Q: How can a small helical protein fit a surface where valines and a tryptophan lie among charged side chains? That is the problem posed by this site on MraZ, a transcriptional regulator from Spirochaetota.

Target sequence: MEFYRQYSVTVDDKGRIRLPAEIRKNISGETLVLTKGLEKCLWLYLPEAWEDVSSVTRRKAGAYSSRVHRVVRRVIAPATEVHIDKTGRVKLSLSLMKSVGISKSCYLIGMGQFLELWDEAALDANESEHSSEVQETWEGFAGESSSENSL

Starting 76-residue minibinder: DDEIVRELRRLLRRARGTKYYRRLKRVIRRFLKVLDKLRREGDDGSARFALSLLEEFVEKGSEGAMRAANIMISAV

Predicted complex (target, then binder):
Amino acid sequence: MEFYRQYSVTVDDKGRIRLPAEIRKNISGETLVLTKGLEKCLWLYLPEAWEDVSSVTRRKAGAYSSRVHRVVRRVIAPATEVHIDKTGRVKLSLSLMKSVGISKSCYLIGMGQFLELWDEAALDANESEHSSEVQETWEGFAGESSSENSL
Amino acid sequence: DDEIVRELRRLLRRARGTKYYRRLKRVIRRFLKVLDKLRREGDDGSARFALSLLEEFVEKGSEGAMRAANIMISAV
């Protein structure tokens, strides 16, 4: 199951977002895992996909480095299950919303096997700030065959 | 040559001809771009952690390991 589209969603007065019908239809259960993403966004994962990431990370993260520990504290440790109610809404953690600057108007973005939730202003700023990096990355995909011998 | 670079090349050779090849290659390129920073910072642990995750993906097909590798590399 893969998610690809961008949707505009609004956080209601109770801190909830409504999942677009197309997304809700493709989620077989009643729970998602909500956590803090690496950028100014939240991540939503299917529970089984999250268990795969978290189990591997717990097995291997040991005493590798302080950077690995920071990733665990940021992304793994705050992860929590959220319930999809009968109206298709999920309640967001107020502390997680605050930590990434989500207030009301958001984009919900399909990233293949997970969703990102961004405050609209935060995503617009991020795209503006990183537009040349995106262009370079895209051009790297196009030149992939000519550069792969350098490995 | 660098041991981590040699191991990454080995993983890519093992994946040749699989449907995962292009995905693995892109992740390895991203890893190589940040590897110099990890070395300047003396952070061998992060580099070995990311390598171990990619090894698990190639050996077992673990999508969780690929996702964890992407997370770790993006955090550098």
């Amino acid at each position: 199951m893969e998610f690809y589209r961008q949707y505009s969603v609004t956080v209601d007065d109770k801190g909830r977002i409504r999942l677009p019908a197309e997304i809700r239809k493709n989620i077989s259960g009643e729970t998602l895992v909500l956590t803090k993403g690496l950028e100014k966004c939240l991540w939503l994962y299917l529970p089984e996909a999250w268990e795969d990431v978290s189990s591997v990370t717990r097995r291997k993260a040991g005493a590798y480095s302080s950077r690995v520990h920071r990733v665990v504290r940021r992304v793994i440790a705050p992860a929590t299950e959220v319930h999809i109610d009968k109206t298709g809404r999920v309640k967001l953690s107020l502390s997680l919303m605050k930590s990434v600057g989500i207030s009301k108007s958001c984009y919900l973005i399909g990233m293949g096997q997970f969703l990102e939730l961004w405050d609209e202003a935060a995503l617009d700023a991020n795209e503006s700030e990183h537009s040349s990096e995106v262009q370079e990355t895209w051009e790297g995909f196009a030149g992939e065959s000519s550069s792969e011998n350098s490995l | 040559d660098d041991e981590i670079v040699r191991e990454l090349r080995r993983l890519l050779r093992r994946a040749r001809g699989t449907k995962y090849y292009r995905r693995l290659k892109r992740v390895i390129r991203r890893f190589l771009k940040v590897l110099d920073k990890l070395r300047r910072e003396g952070d061998d642990g992060s580099a070995r952690f990311a390598l171990s995750l990619l090894e698990e993906f190639v050996e077992k097909g673990s999508e969780g390991a690929m996702r964890a590798a992407n997370i770790m590399i993006s955090a550098v």

A: It has to cover oily surface without stranding charges away from water. All structures and binding outcomes here are computed, not measured.

Q: The first variant is p.Arg48Phe + p.Gly64Thr. Binder Arg48 in helix 3 has no stable partner, and Gly64 in helix 4 grazes target Asp52, Val53 and Val56. Does it hold the target more tightly?

A: Seemingly not; its predicted grip loosens greatly, and no reliable placement emerges. Threonine may crowd a gap that suits glycine, but neither mutation is tested alone.

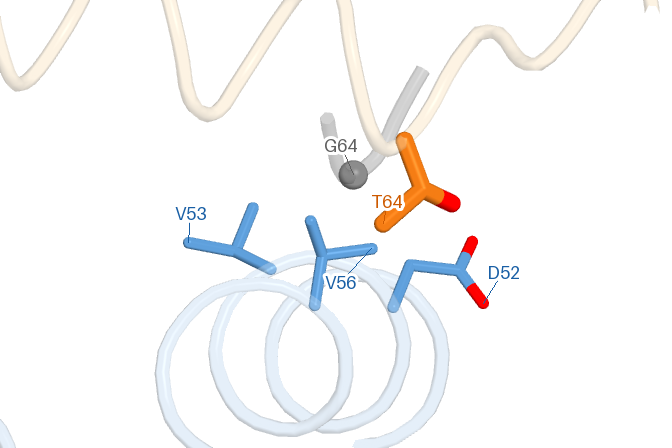
Binder p.Gly64Thr beside target Asp52, Val53 and Val56, with the old side chain gray, the new orange and target residues blue. In every panel, a dashed line is a polar contact in that particular model; the description keeps to bonds found in a majority of the models.

Q: In helix 4, binder Met72 rests on target Val68 and Val71, while Ser74 brushes target Leu38. Does p.Met72Phe + p.Ser74Ala strengthen binding?

A: Yes, predicted binding strengthens, and this becomes the working design. Phe72 keeps both valines and adds target Arg67, while Ala74 still brushes Leu38. The ring plausibly covers this patch more fully, though alanine's preference for helices may also help.

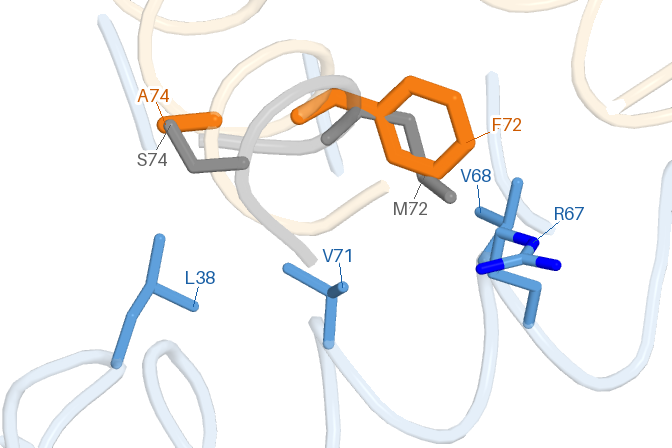
Binder p.Met72Phe + p.Ser74Ala with target Leu38, Arg67, Val68 and Val71.

Q: Does p.Arg26Met + p.Phe72Gln weaken or strengthen the association? It replaces that ring and a helix 2 arginine currently without a steady partner.

A: It weakens it, in the prediction. Met26 meets target Phe141, while Gln72 keeps the valines but loses target Arg67. A polar amide probably suits this oily patch less well, although Met26 could share the blame.

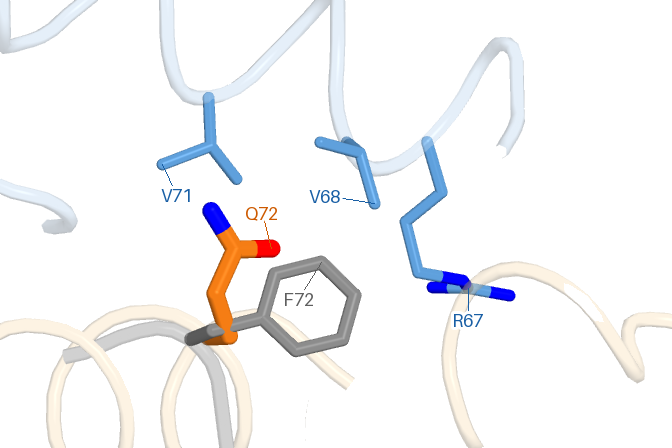
Binder p.Phe72Gln with target Arg67, Val68 and Val71.

Q: Binder Arg29 in helix 2 forms salt bridges with target Glu144 and Glu148; Ile71 in helix 4 lies against target Trp43. How does predicted affinity change with p.Arg29Trp + p.Ile71Val?

A: Predicted affinity falls. Trp29 only skims target Gly140 and Glu144, while Val71 still reaches Trp43. Lost charge pairing, a smaller hydrophobic side chain, or both could explain it.

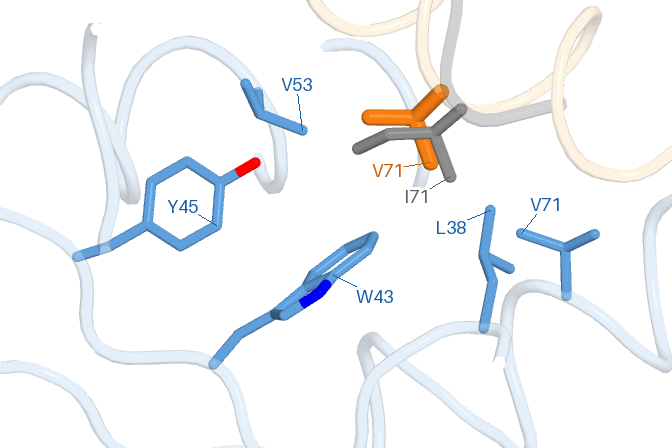
Binder p.Ile71Val with target Leu38, Trp43, Tyr45, Val53 and Val71.

Q: In helix 3, binder Leu53 leans on target Lys60, and Glu56 pairs with target Arg59 and Lys60. In what direction, if any, would p.Leu53Met + p.Glu56Lys move binding?

A: Sharply downward, as modelled. Both new side chains touch target Val56, and Met53 retains Lys60, but the salt bridges vanish. Lys56 puts a positive charge near target Arg59, so repulsion likely replaces attraction.

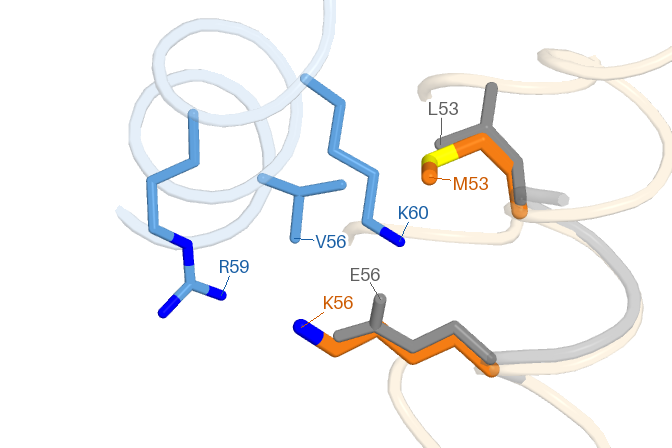
Binder p.Leu53Met + p.Glu56Lys with target Val56, Arg59 and Lys60.

Q: Next, p.Arg22Glu + p.Glu56Arg replaces that same bridging glutamate and helix 2's Arg22, which grazes target Ser145. True or false: binding differs very little from the working design's.

A: False; predicted binding deteriorates severely, leaving no dependable arrangement to inspect. Another positive side chain facing target Arg59 and Lys60 is a plausible cause.

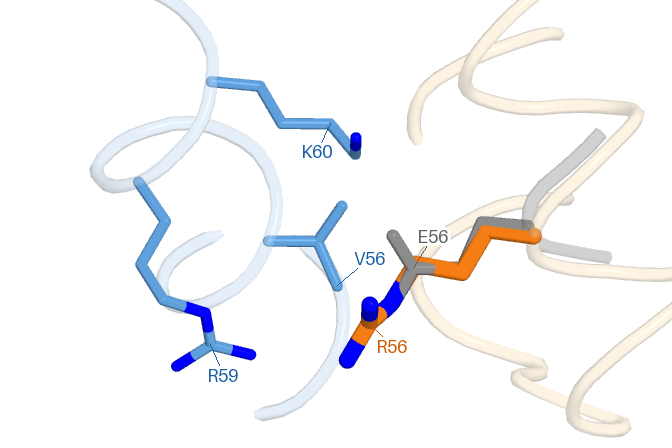
Binder p.Glu56Arg with target Val56, Arg59 and Lys60.

Q: Consider p.Asp43Ser + p.Glu56Asp + p.Arg67Tyr. Besides Glu56, it changes binder loop residue Asp43, which pairs with target Arg67, and the binder's own Arg67 in helix 4, which contacts target Ala49 and Val53 and hydrogen-bonds to Gln113. Does it hold on more tightly?

A: Seemingly not; its computed grip is far looser and its position uncertain. Serine removes a charge, aspartate shortens an acid's reach, and tyrosine adds a rigid ring. Any of these might be responsible.

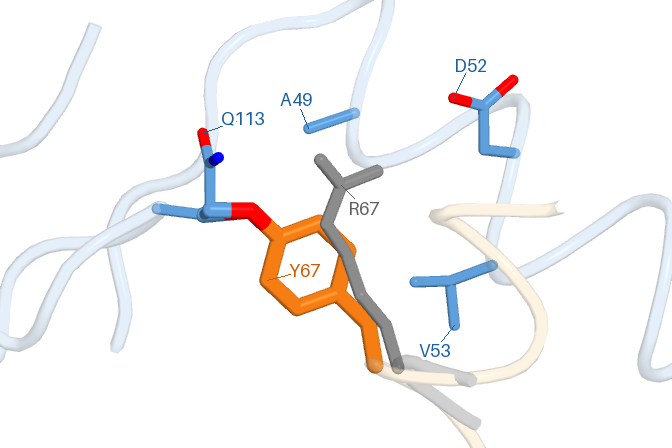
Binder p.Arg67Tyr with target Ala49, Asp52, Val53 and Gln113.

Q: Binder Glu41 in helix 2 pairs with target Arg67, Phe72 covers that arginine and the nearby valines, and Ala74 brushes target Leu38. Does p.Glu41Pro + p.Phe72Met + p.Ala74Val strengthen binding?

A: No, predicted binding gets much weaker, with no trustworthy docking. Proline removes the charge and may disrupt the helix. Losing the ring and introducing valine, a poorer helix former than alanine, could compound that.

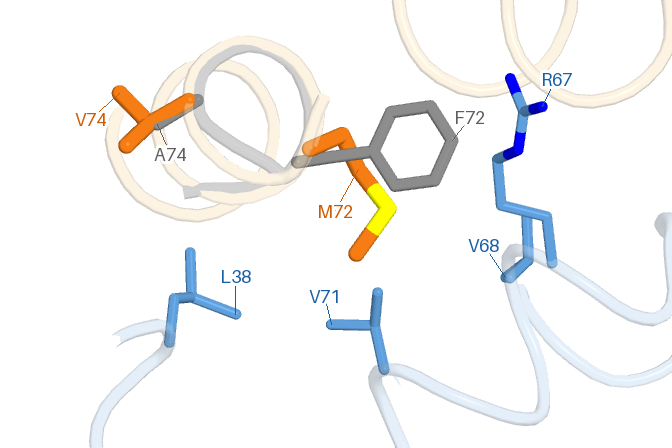
Binder p.Phe72Met + p.Ala74Val with target Leu38, Arg67, Val68 and Val71.

Q: Binder Arg23 in helix 2 lacks a lasting contact, whereas binder Arg67 meets target Ala49, Val53 and Gln113. Does p.Arg23Glu + p.Arg67Gln weaken or strengthen the association?

A: It strengthens the modelled association, and both mutations join the working design. Gln67 nestles against target Val53, Gln113 and Phe114, without the former hydrogen bond; Glu23 remains unengaged. The shorter, neutral side chain may fit better, or Glu23 may ease repulsion within its very basic helix.

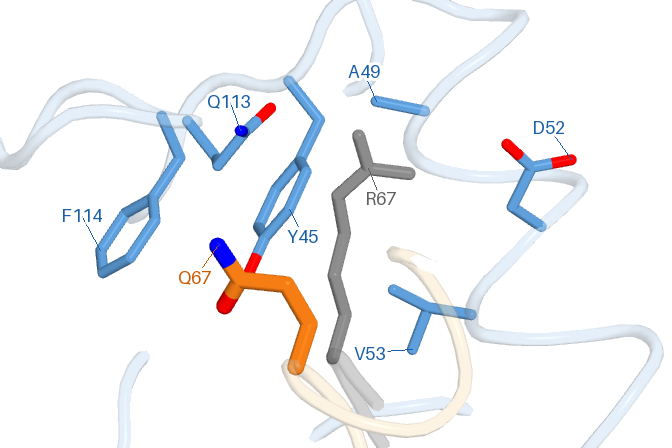
Binder p.Arg67Gln with target Tyr45, Ala49, Asp52, Val53, Gln113 and Phe114.

Q: Binder Arg26 now touches target Phe141 and pairs with Glu144, while binder Glu41 still pairs with target Arg67. Describe the change in predicted affinity from p.Arg26Phe + p.Glu41Gln.

A: Predicted affinity holds about steady, so the working design stays. Phe26 keeps the Phe141 contact, and Gln41 hydrogen-bonds to target Arg67. These interactions may roughly make up for the lost salt bridges.

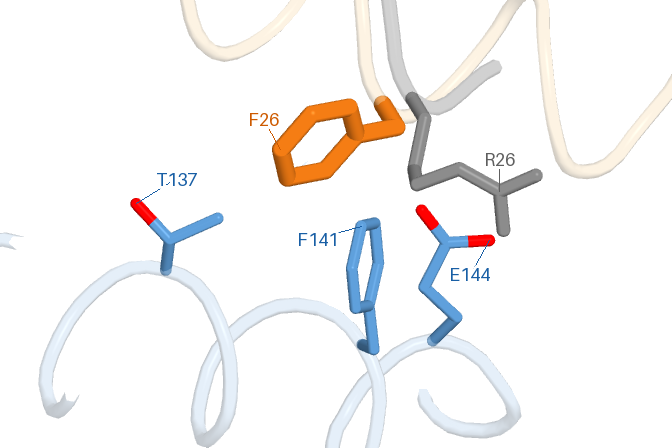
Binder p.Arg26Phe with target Thr137, Phe141 and Glu144.

Q: Which way, if any, would p.Glu41Arg + p.Ala65Val move binding? It replaces that partner of target Arg67 and helix 4's Ala65, which just reaches target Val56.

A: Steeply downward, by prediction. Val65 settles against Val56, but Arg41 confronts target Arg67, and binder Gln67 loses target Val53. Since neutral glutamine appears tolerated at 41, repulsion is a likelier contributor than the missing salt bridge alone; valine may also interfere.

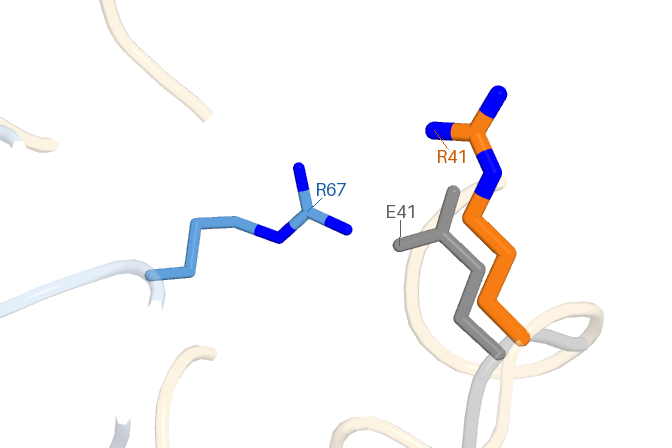
Binder p.Glu41Arg with target Arg67.

Q: Binder Leu12 in helix 1 contacts target Leu151. In helix 3, Gly45 skims target Ala63 and Tyr64, and Ser46 hydrogen-bonds to target Ser65. True or false: p.Leu12Phe + p.Gly45Val + p.Ser46Glu changes binding very little.

A: False; computed binding deteriorates, and the binder shifts. Phe12 meets target Trp138 and Phe141, Val45 meets target Tyr64, and Glu46 loses the hydrogen bond. Helix 1 gains further contact with Phe141, but binder Leu38 leaves target Arg67. The added bulk may force a poorer overall fit.

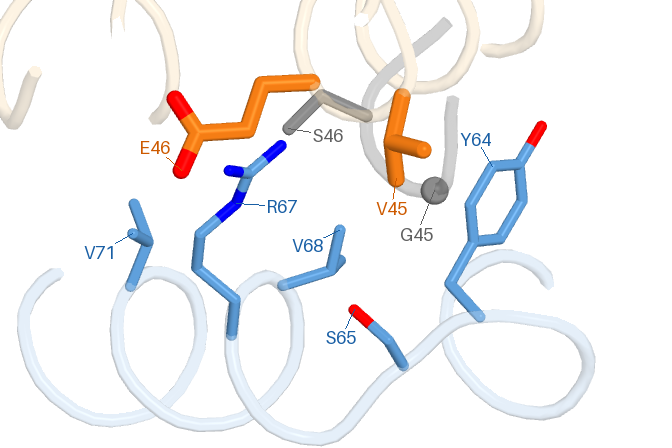
Binder p.Gly45Val + p.Ser46Glu with target Tyr64, Ser65, Arg67, Val68 and Val71.

Q: Binder Arg29 pairs with target Glu144, and Ala68 in helix 4 lightly touches target Val53, Val56 and Thr57. Does the p.Arg29Tyr + p.Ala68Gly variant hold on more tightly?

A: Seemingly not; its predicted grip loosens. Tyr29 contacts target Glu144 and Leu151 and hydrogen-bonds to the Glu148 backbone, while Gly68 no longer reaches Val56. The new contacts may not repay the lost salt bridge, and glycine may destabilize the helix.

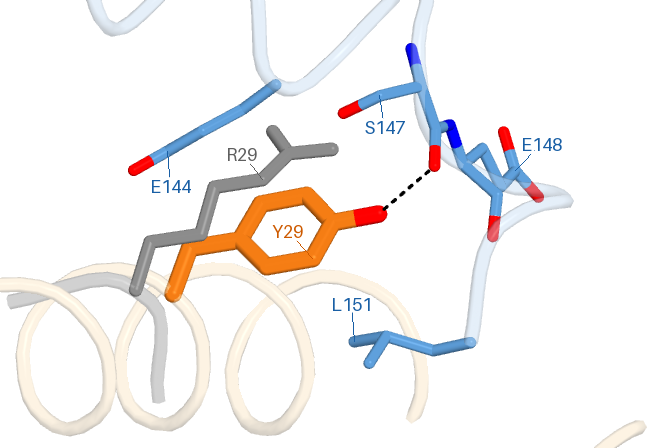
Binder p.Arg29Tyr with target Glu144, Ser147, Glu148 and Leu151.

Q: Binder Ser52 in helix 3 hydrogen-bonds to target Lys60, and Ala65 grazes target Val56. Does p.Ser52Asn + p.Ala65Val strengthen binding?

A: No, binding is expected to weaken. Asn52 still touches Lys60 but hydrogen-bonds to target Tyr64 instead, and Val65 presses on Val56. Binder Gln67 loses target Val53 in both Val65 variants, suggesting that extra bulk there nudges helix 4.

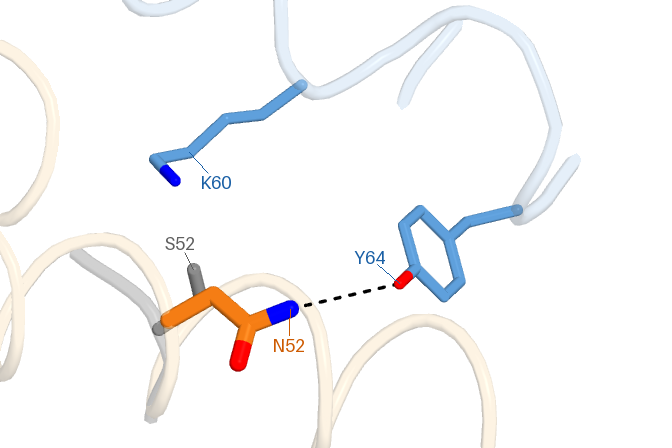
Binder p.Ser52Asn with target Lys60 and Tyr64.

Q: Binder Asp36 in helix 2 and Asn70 in helix 4 have no regular target partners, while Ala75 sits against target Leu38. Does p.Asp36Arg + p.Asn70Glu + p.Ala75Ser weaken or strengthen the association?

A: It strengthens the predicted association, and all three carry forward. Ser75 keeps Leu38, and the other two remain unengaged. Elsewhere, binder Ile28 gains target Leu151 and binder Ser52 loses its hydrogen bond. These contacts do not clearly explain the gain.

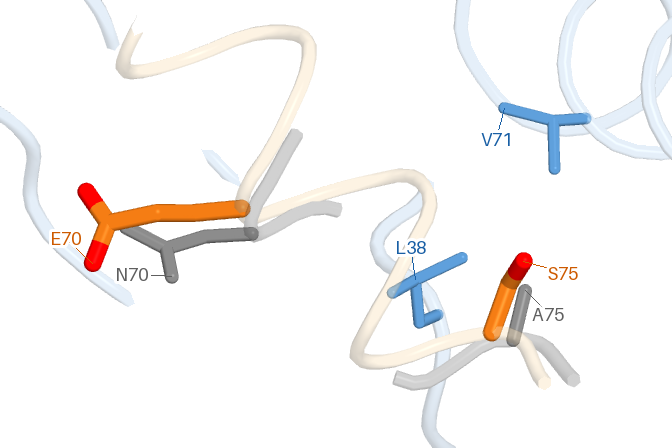
Binder p.Asn70Glu + p.Ala75Ser with target Leu38 and Val71.

Q: In this working design, Arg29 pairs with target Glu144 and lies along Glu148, while Ile71 contacts target Leu38 and Trp43. What does p.Arg29Trp + p.Ile71Val do to predicted affinity here?

A: Predicted affinity falls again. Trp29 rests against target Glu144 and Ser147, and Val71 keeps both partners. Every aromatic replacement at 29 sacrifices charge pairing, a likely common cause, though each comes with another mutation.

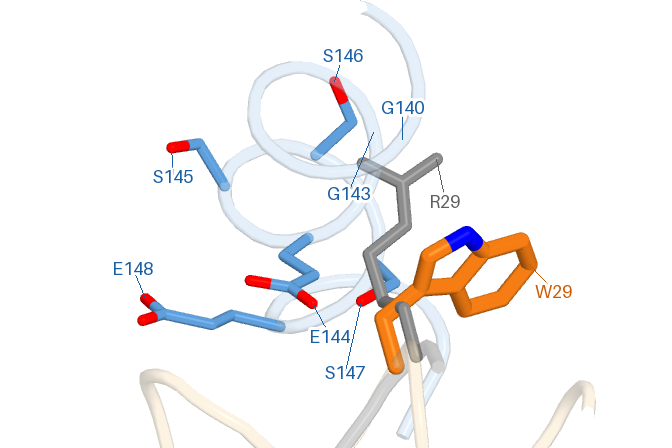
Binder p.Arg29Trp with the target stretch around Glu144, Ser147 and Glu148.

Q: Which design comes out best overall?

A: The one carrying p.Arg23Glu + p.Asp36Arg + p.Arg67Gln + p.Asn70Glu + p.Met72Phe + p.Ser74Ala + p.Ala75Ser. Its predicted binding is far better than the starting design's, and its interface is modelled with confidence.

Final sequence: DDEIVRELRRLLRRARGTKYYRELKRVIRRFLKVLRKLRREGDDGSARFALSLLEEFVEKGSEGAMQAAEIFIASV

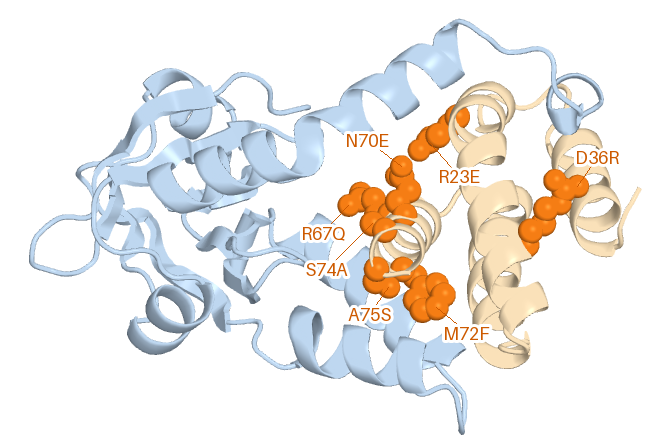
The whole final complex, with the target pale blue, the binder pale orange and side chains changed from the start as orange spheres.

Q: What does this target want from a binder?

A: The predictions favor a hydrophobic center bordered by matching charges, although grouped mutations leave individual contributions uncertain. Binder Phe72 covers target Arg67, Val68 and Val71, and Ile71 meets target Leu38 and Trp43. Binder Phe49 and Leu53 lie along target Lys60, while aliphatic residues from helices 1 and 2 surround target Leu151.

Around that center, they favor glutamate at binder 56 facing target Arg59 and Lys60, and arginine at 29 facing target Glu144. Target Arg67 is matched by binder Asp43 and Glu41, with glutamine apparently acceptable at 41. Glutamine suits binder 67, and serine at 46 supplies a hydrogen bond to target Ser65.

They argue against positive charges at binder 41 or 56, aromatics at 29, a polar amide at 72, extra bulk at 45, 46, 64 or 65, and new prolines or glycines in the contacting helices.